Interviewer: What is the target, and where does the binder sit?

Designer: It is a PIN domain nuclease from an Acidobacteriota bacterium. A 94-residue minibinder lies against a mostly helical site that mixes hydrophobic and charged side chains. All structures and effects described here are plausible but unverified predictions, computed rather than measured.

Interviewer: The target sequence is: MKYLLDTGVLIHNLIAQSKLSRRALELLADDSSELYLSAASSWEITIKAGTGKLALPERPSEFVIRAIRLMSLQPLDITHSHVAALERLPNHHRDPFDRMLIAQARAEGLVLLTADHNFERYPVKTFWCGT

The starting binder, our first template, is: GKTLEDLVEELIEFVDHPEKVKKLGRKLNYFVQLAIFLIENESKEEVVKVGEKYIELLEEALEKAEEIVDDPIMMEGHKYQIKKLKEVMEKFKQ

Predicted complex (target, then binder):
Amino acid sequence: MKYLLDTGVLIHNLIAQSKLSRRALELLADDSSELYLSAASSWEITIKAGTGKLALPERPSEFVIRAIRLMSLQPLDITHSHVAALERLPNHHRDPFDRMLIAQARAEGLVLLTADHNFERYPVKTFWCGT
Amino acid sequence: GKTLEDLVEELIEFVDHPEKVKKLGRKLNYFVQLAIFLIENESKEEVVKVGEKYIELLEEALEKAEEIVDDPIMMEGHKYQIKKLKEVMEKFKQ
Repeated sequence: MKYLLDTGVLIHNLIAQSKLSRRALELLADDSSELYLSAASSWEITIKAGTGKLALPERPSEFVIRAIRLMSLQPLDITHSHVAALERLPNHHRDPFDRMLIAQARAEGLVLLTADHNFERYPVKTFWCGT
Repeated sequence: GKTLEDLVEELIEFVDHPEKVKKLGRKLNYFVQLAIFLIENESKEEVVKVGEKYIELLEEALEKAEEIVDDPIMMEGHKYQIKKLKEVMEKFKQ
């Protein structure tokens, strides 16, 4: 199964905040899971760390590289087609990073891993990772 | 569901046969994160019973993984995760 991590799931899984369900932890550990990390999440992490809204134990670029290697993540670039797909999304949620993840998950046929109920309001396949 | 004692058995199997796991980083992360989840959300009594053994096994598992995969960035990441698990266990020993 092909999955796209939302930014929160990535952070919770790597910084040991115990916000992920047992079922989510098993899915993330499965050798057969194809796990994608969007450049949108890397961008969001960089901004939030720079503004002090996210405390990381290392520089954002180092955290992202470590995450990719540790979890065997497939990097997913943002394309012009992904940006164009934003026009088809209903306007329920103002976070531009979350909207890009939704657009990419739809365009690339990915199941979005999330613990944020806001994603349930969109026409996107999700797997609930919260407790 | 799984208990921390169940994870001890899984971790012993991993230490003995790390070559059976294809994505070692995911498995090491799993052993840390599920242990934290169990301690914080389900049962605290197991920390006293098996916590020290679990940490010893995790450190041995990291050494075994390092023999297979020469990735200093991944290894430093797991050392950080083990440190965080130790902090969680210390809270529940009191």

Each mutant is compared with the template, the best design so far, and residues are the binder's unless marked as the target's. What does Y30→V do in helix 2?

Designer: Y30 rests against target L25, E26 and A29. Predicted binding is much weaker with valine. It keeps target L25 and A29 but misses E26, so it is probably too small for this patch.

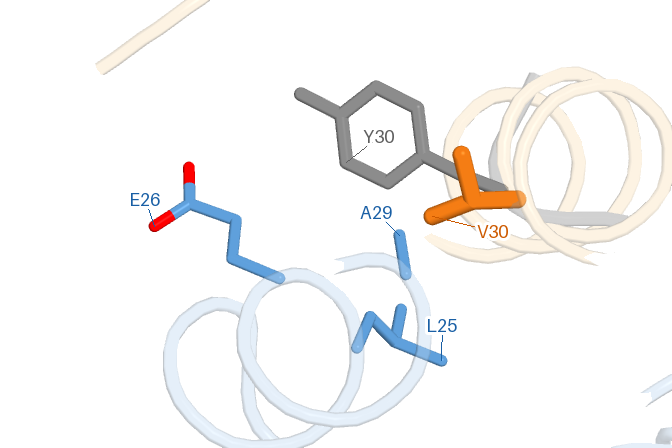
Y30→V beside target L25, E26 and A29, with the old side chain gray, the new one orange and target residues blue. In every panel, a dashed line is a polar contact in that particular model; the text counts only contacts that most of the models share.

Interviewer: And Q33→S, on the same helix?

Designer: Q33 touches target N13 and L25 and hydrogen-bonds to the former's backbone. Predicted binding is about unchanged, so the template stays. Serine keeps that bond and meets target Q17, which may offset its shorter reach.

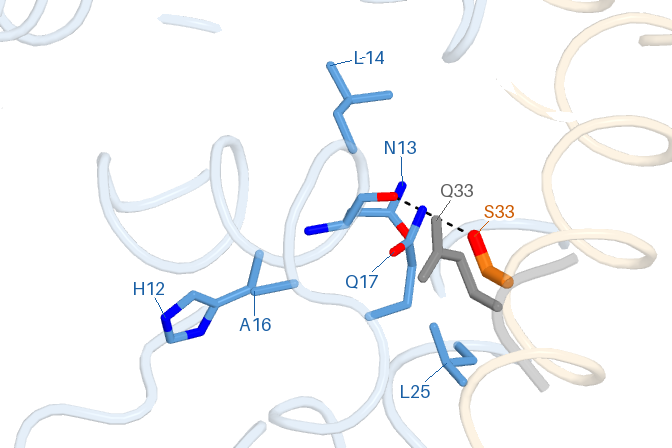
Q33→S near target N13, Q17 and L25.

Interviewer: What about K22→Y, in a loop?

Designer: The backbone of K22 hydrogen-bonds to target D31. This edit is expected to hurt badly. The binder shifts, tyrosine only grazes target S72, and neighboring K23 loses its bonds to target D31. The loop seems to be displaced.

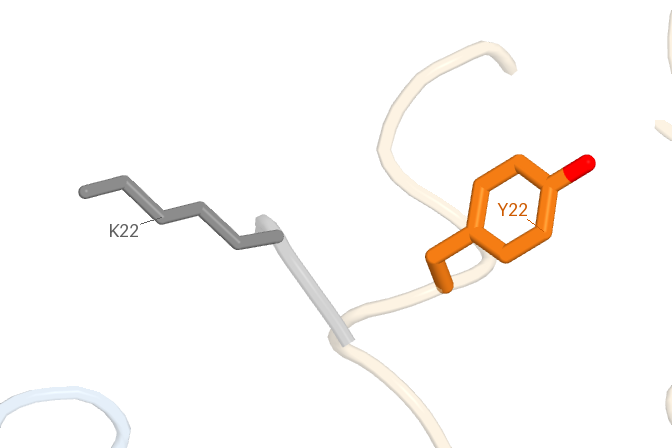
K22→Y, with the old binder overlaid on the new pose.

Interviewer: Suppose K22→L comes with D71→N, in another loop, and I73→T, in helix 4?

Designer: K22 bonds to target D31, D71 forms a salt bridge with target R69, and I73 lies against target I65, R66 and R69. Predicted binding is greatly reduced. L22 and N71 make no lasting contact, and T73 keeps only target R69, adding a hydrogen bond. K23 also loses its bonds to target D31. No single edit can be blamed.

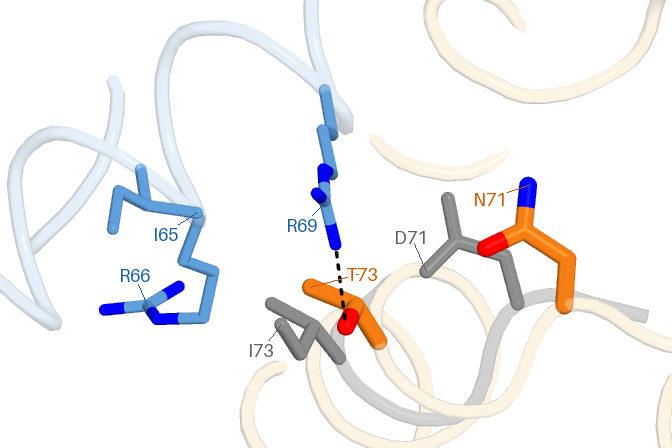
I73→T and D71→N near target I65, R66 and R69.

Interviewer: What happens with R26→F, in helix 2?

Designer: R26 contacts target A29, L35 and M71 and hydrogen-bonds to the backbone of target D30, S33, M71 and S72. The mutant's predicted binding is far weaker. The pose moves, and phenylalanine meets target N13, L28, L35 and M71. Hydrophobic contact apparently cannot replace arginine's network of hydrogen bonds.

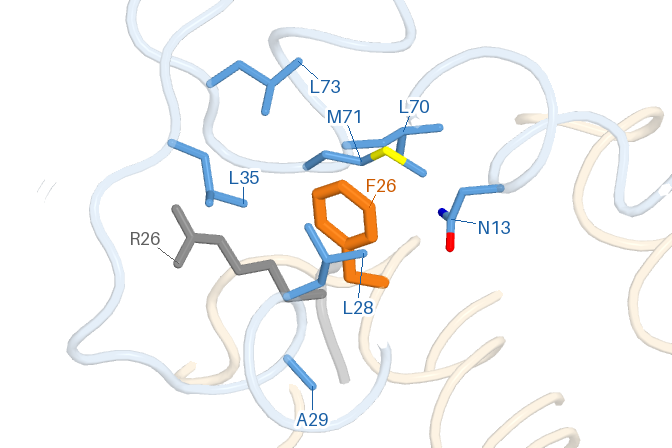
R26→F among target N13, L28, L35 and M71.

Interviewer: How about L34→M, further along that helix?

Designer: L34 sits against target R22 and L25. Predicted binding is improved, and this mutant becomes the template. Methionine has the same partners, while K2 and E42 lose their polar links to target R22. Its flexible chain may fit better, but the contacts alone don't explain the gain.

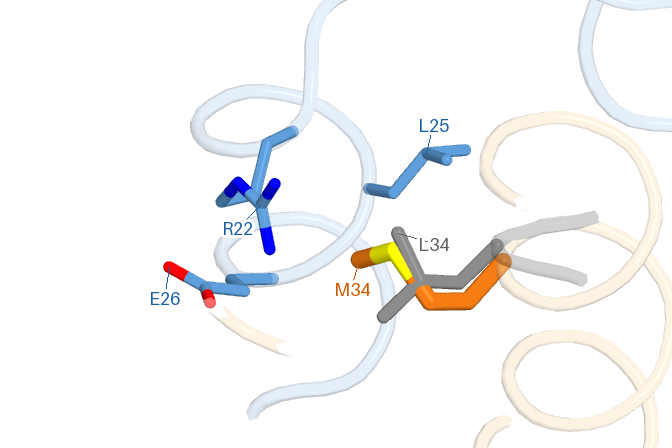
L34→M beside target R22, L25 and E26.

Interviewer: With M34 in place, what does K22→F do?

Designer: K22 still has its backbone bond to target D31. Predicted binding is sharply reduced. Phenylalanine finds no stable partner, and K23 again lets go of target D31. Every replacement of K22 shares that loss, suggesting that lysine helps position the loop.

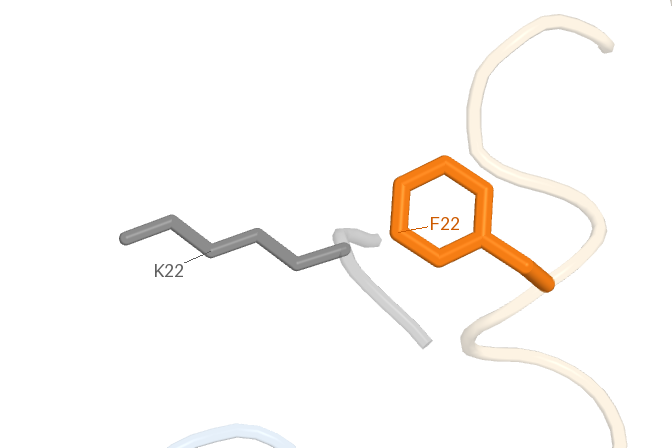
K22→F, with the old binder superimposed on the new pose.

Interviewer: And N29→Y, in helix 2?

Designer: N29 hydrogen-bonds to target N13 and touches target M71. Predicted binding is weaker. Tyrosine keeps both interactions and adds packing against target N13 and L14, so the contacts offer no clear cause. The ring may be awkward to accommodate.

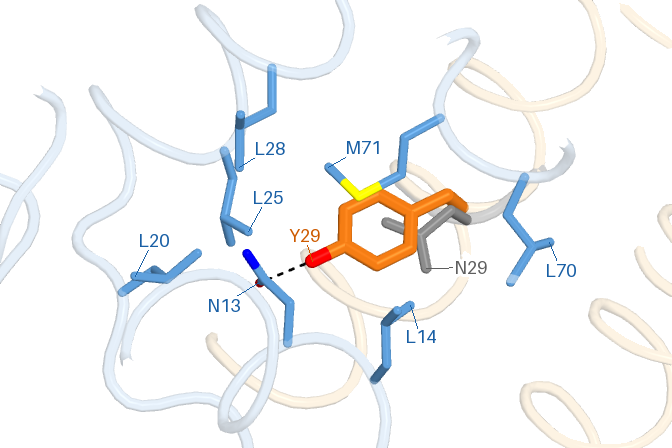
N29→Y near target N13, L14 and M71.

Interviewer: What about the loop edit K2→I with M34→F and E40→H in helix 2?

Designer: K2 brushes target R22 and E26, M34 rests on target R22 and L25, and E40 just reaches target S18. Together the edits are expected to hurt severely. The binder cannot be placed reliably, so there are no new contacts to interpret and the cause stays open.

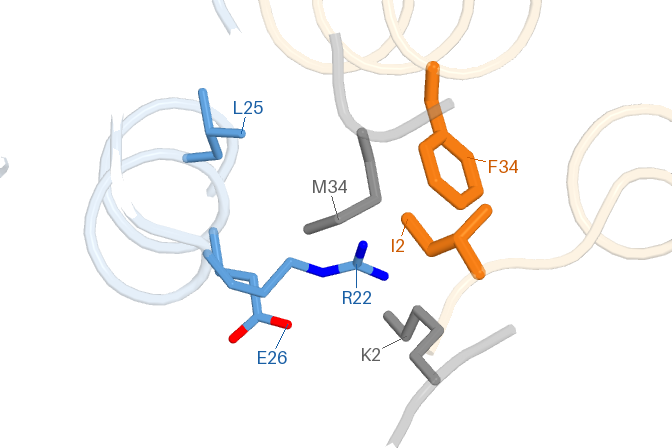
M34→F and K2→I with target R22, L25 and E26.

Interviewer: How does F37→D fare, also in helix 2?

Designer: F37 leans on target R22. Predicted binding is essentially the same, and the template keeps phenylalanine. Aspartate forms a salt bridge with that arginine and a hydrogen bond to target S18, plausibly an even trade for the ring's packing.

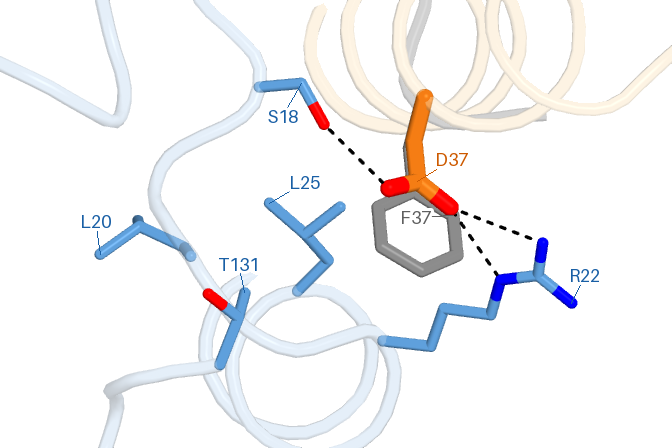
F37→D near target S18, R22 and L25.

Interviewer: What does Y30→L do?

Designer: Tyrosine spans target L25, E26 and A29. With leucine, predicted binding is much reduced. Like valine, it misses target E26, and here K22 and K23 both lose their bonds to target D31. The two mutants suggest that tyrosine's reach matters more than hydrophobicity alone.

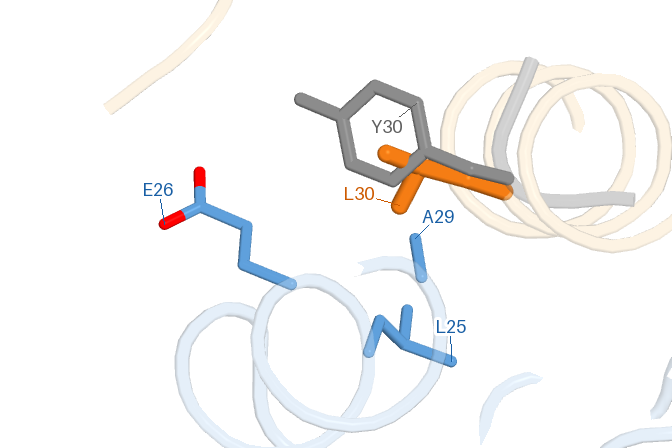
Y30→L beside target L25, E26 and A29.

Interviewer: Suppose Q33→S is combined with F37→V and, in helix 4, G77→A?

Designer: Q33 contacts target N13 and L25, F37 meets target R22, and G77 hardly reaches target R66 and L70. Predicted binding is stronger, so all three edits enter the template. S33 hydrogen-bonds to target N13, both S33 and V37 nestle against target Q17 and L25, and A77 fits against target R66 and L70. Alanine may fill a gap and steady its helix. Serine alone makes little difference in the starting binder, so the gain probably involves the other edits or the combination.

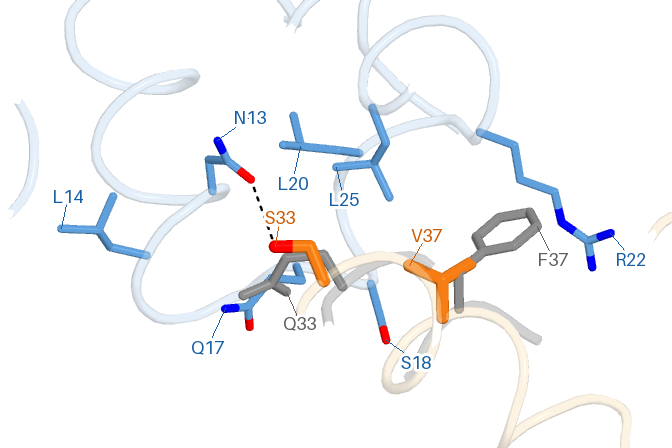
Q33→S and F37→V near target N13, Q17, R22 and L25.

Interviewer: From there, what about the loop edit K23→R with N29→Q and A77→E?

Designer: K23 hydrogen-bonds to target D31, N29 now touches target L70, and A77 contacts target R66 and L70. Predicted binding is far weaker, and no dependable arrangement of the complex emerges. All three side chains grow, so crowding is possible, but their effects cannot be separated.

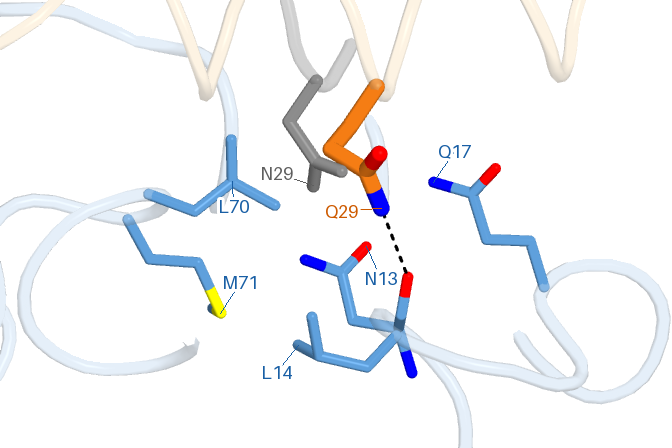
N29→Q among target N13, L14, L70 and M71.

Interviewer: And the loop edit V21→I with E40→P and N41→D in helix 2?

Designer: V21 grazes target D31, E40 hydrogen-bonds to target S18, and N41 lightly touches target R22. This set is expected to hurt greatly. None of the new residues holds a contact, and K2 and K22 lose bonds to the target. Proline may distort the helix, though no mutant isolates it.

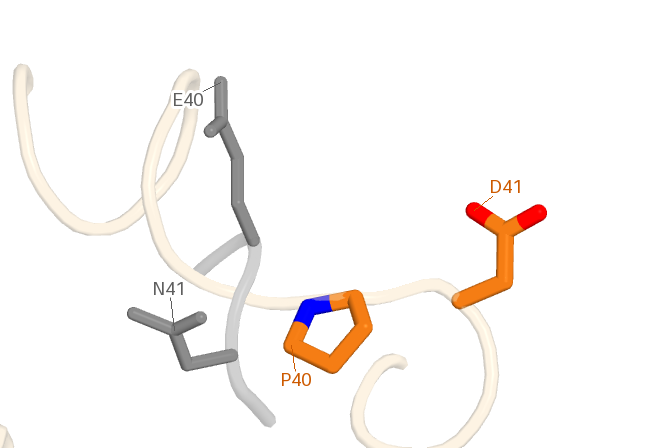
E40→P and N41→D, with the old binder overlaid on the new pose.

Interviewer: What happens with R26→L?

Designer: R26 still bonds to the backbone of target D30, S33, M71 and S72. Predicted binding is strongly reduced. Leucine only lies against target L28 and M71. Like phenylalanine, its side chain cannot donate hydrogen bonds, the likely reason for both losses.

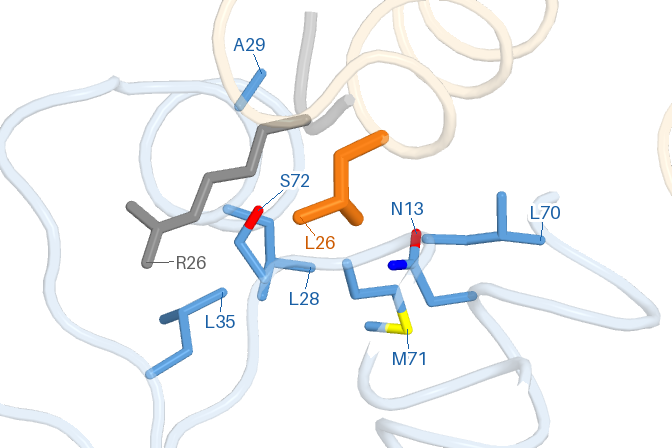
R26→L among target L28, L35, M71 and S72.

Interviewer: How about Y80→T, in helix 4?

Designer: Y80 rests against target P57 and R66. Predicted binding is roughly unchanged, and the template stays. Threonine merely skims target R66, so the ring's contacts seem to add little.

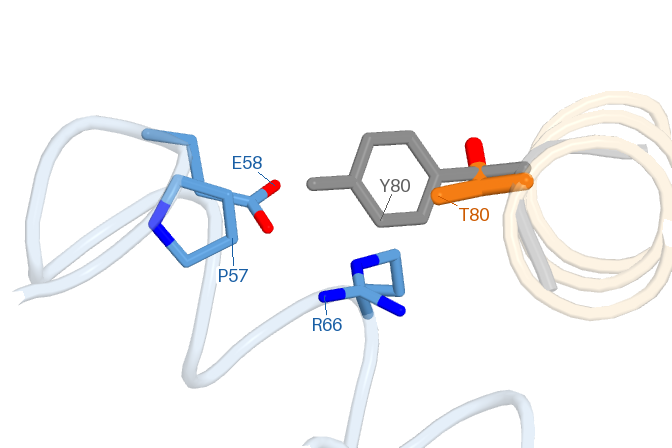
Y80→T near target P57, E58 and R66.

Interviewer: And H78→A, on that same helix?

Designer: H78 contacts target L70. The edit is expected to help, and it joins the template. Alanine scarcely reaches that leucine, but N29 gains hydrogen bonds to target N13 and K23 meets target S72, while S33 loses a bond to target N13. Removing bulk may let the binder settle better, though the contacts don't establish that.

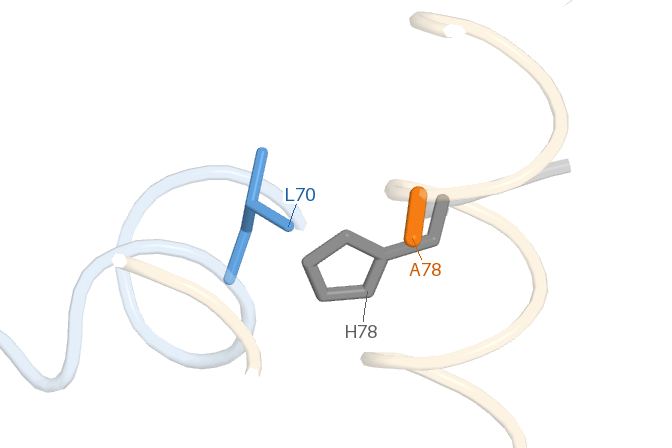
H78→A beside target L70.

Interviewer: Which design is best overall?

Designer: The one carrying Q33→S, L34→M, F37→V, G77→A and H78→A, whose predicted binding is far stronger than the starting binder's. Its sequence is: GKTLEDLVEELIEFVDHPEKVKKLGRKLNYFVSMAIVLIENESKEEVVKVGEKYIELLEEALEKAEEIVDDPIMMEAAKYQIKKLKEVMEKFKQ

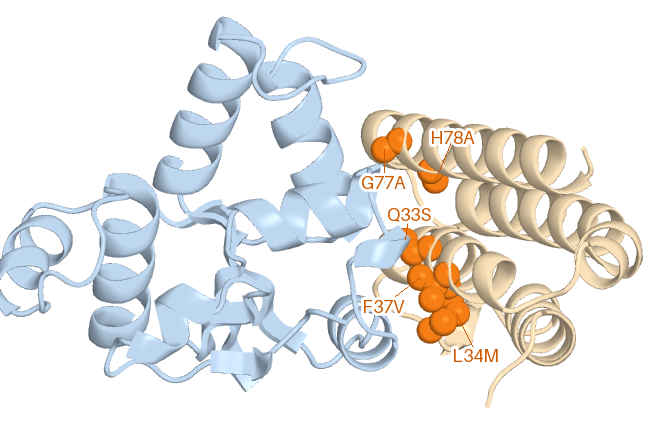
The final complex, with the target pale blue, the binder pale orange and side chains that differ from the start as orange spheres.

Interviewer: What does this target want from a binder?

Designer: The predictions favor a helix 2 with arginine at 26 to bond to the target's backbone, and tyrosine at 30 to cover target L25, E26 and A29. They favor keeping the K22 and K23 loop against target D31. Around target L25, they prefer flexible methionine at 34, with compact serine at 33 and valine at 37, a pair favored together with alanine at 77. Helix 4 does well with alanine at 78 too, while I73, M74 and the nearby loop's D71 engage the stretch from target I65 to L70. Positions 33, 37 and 80 tolerate some change.

They argue against hydrophobic replacements at 22 or 26, smaller aliphatic residues at 30 and tyrosine at 29. Proline at 40 and changes at 23, 71 or 73 also look risky, though that evidence comes only from combined edits.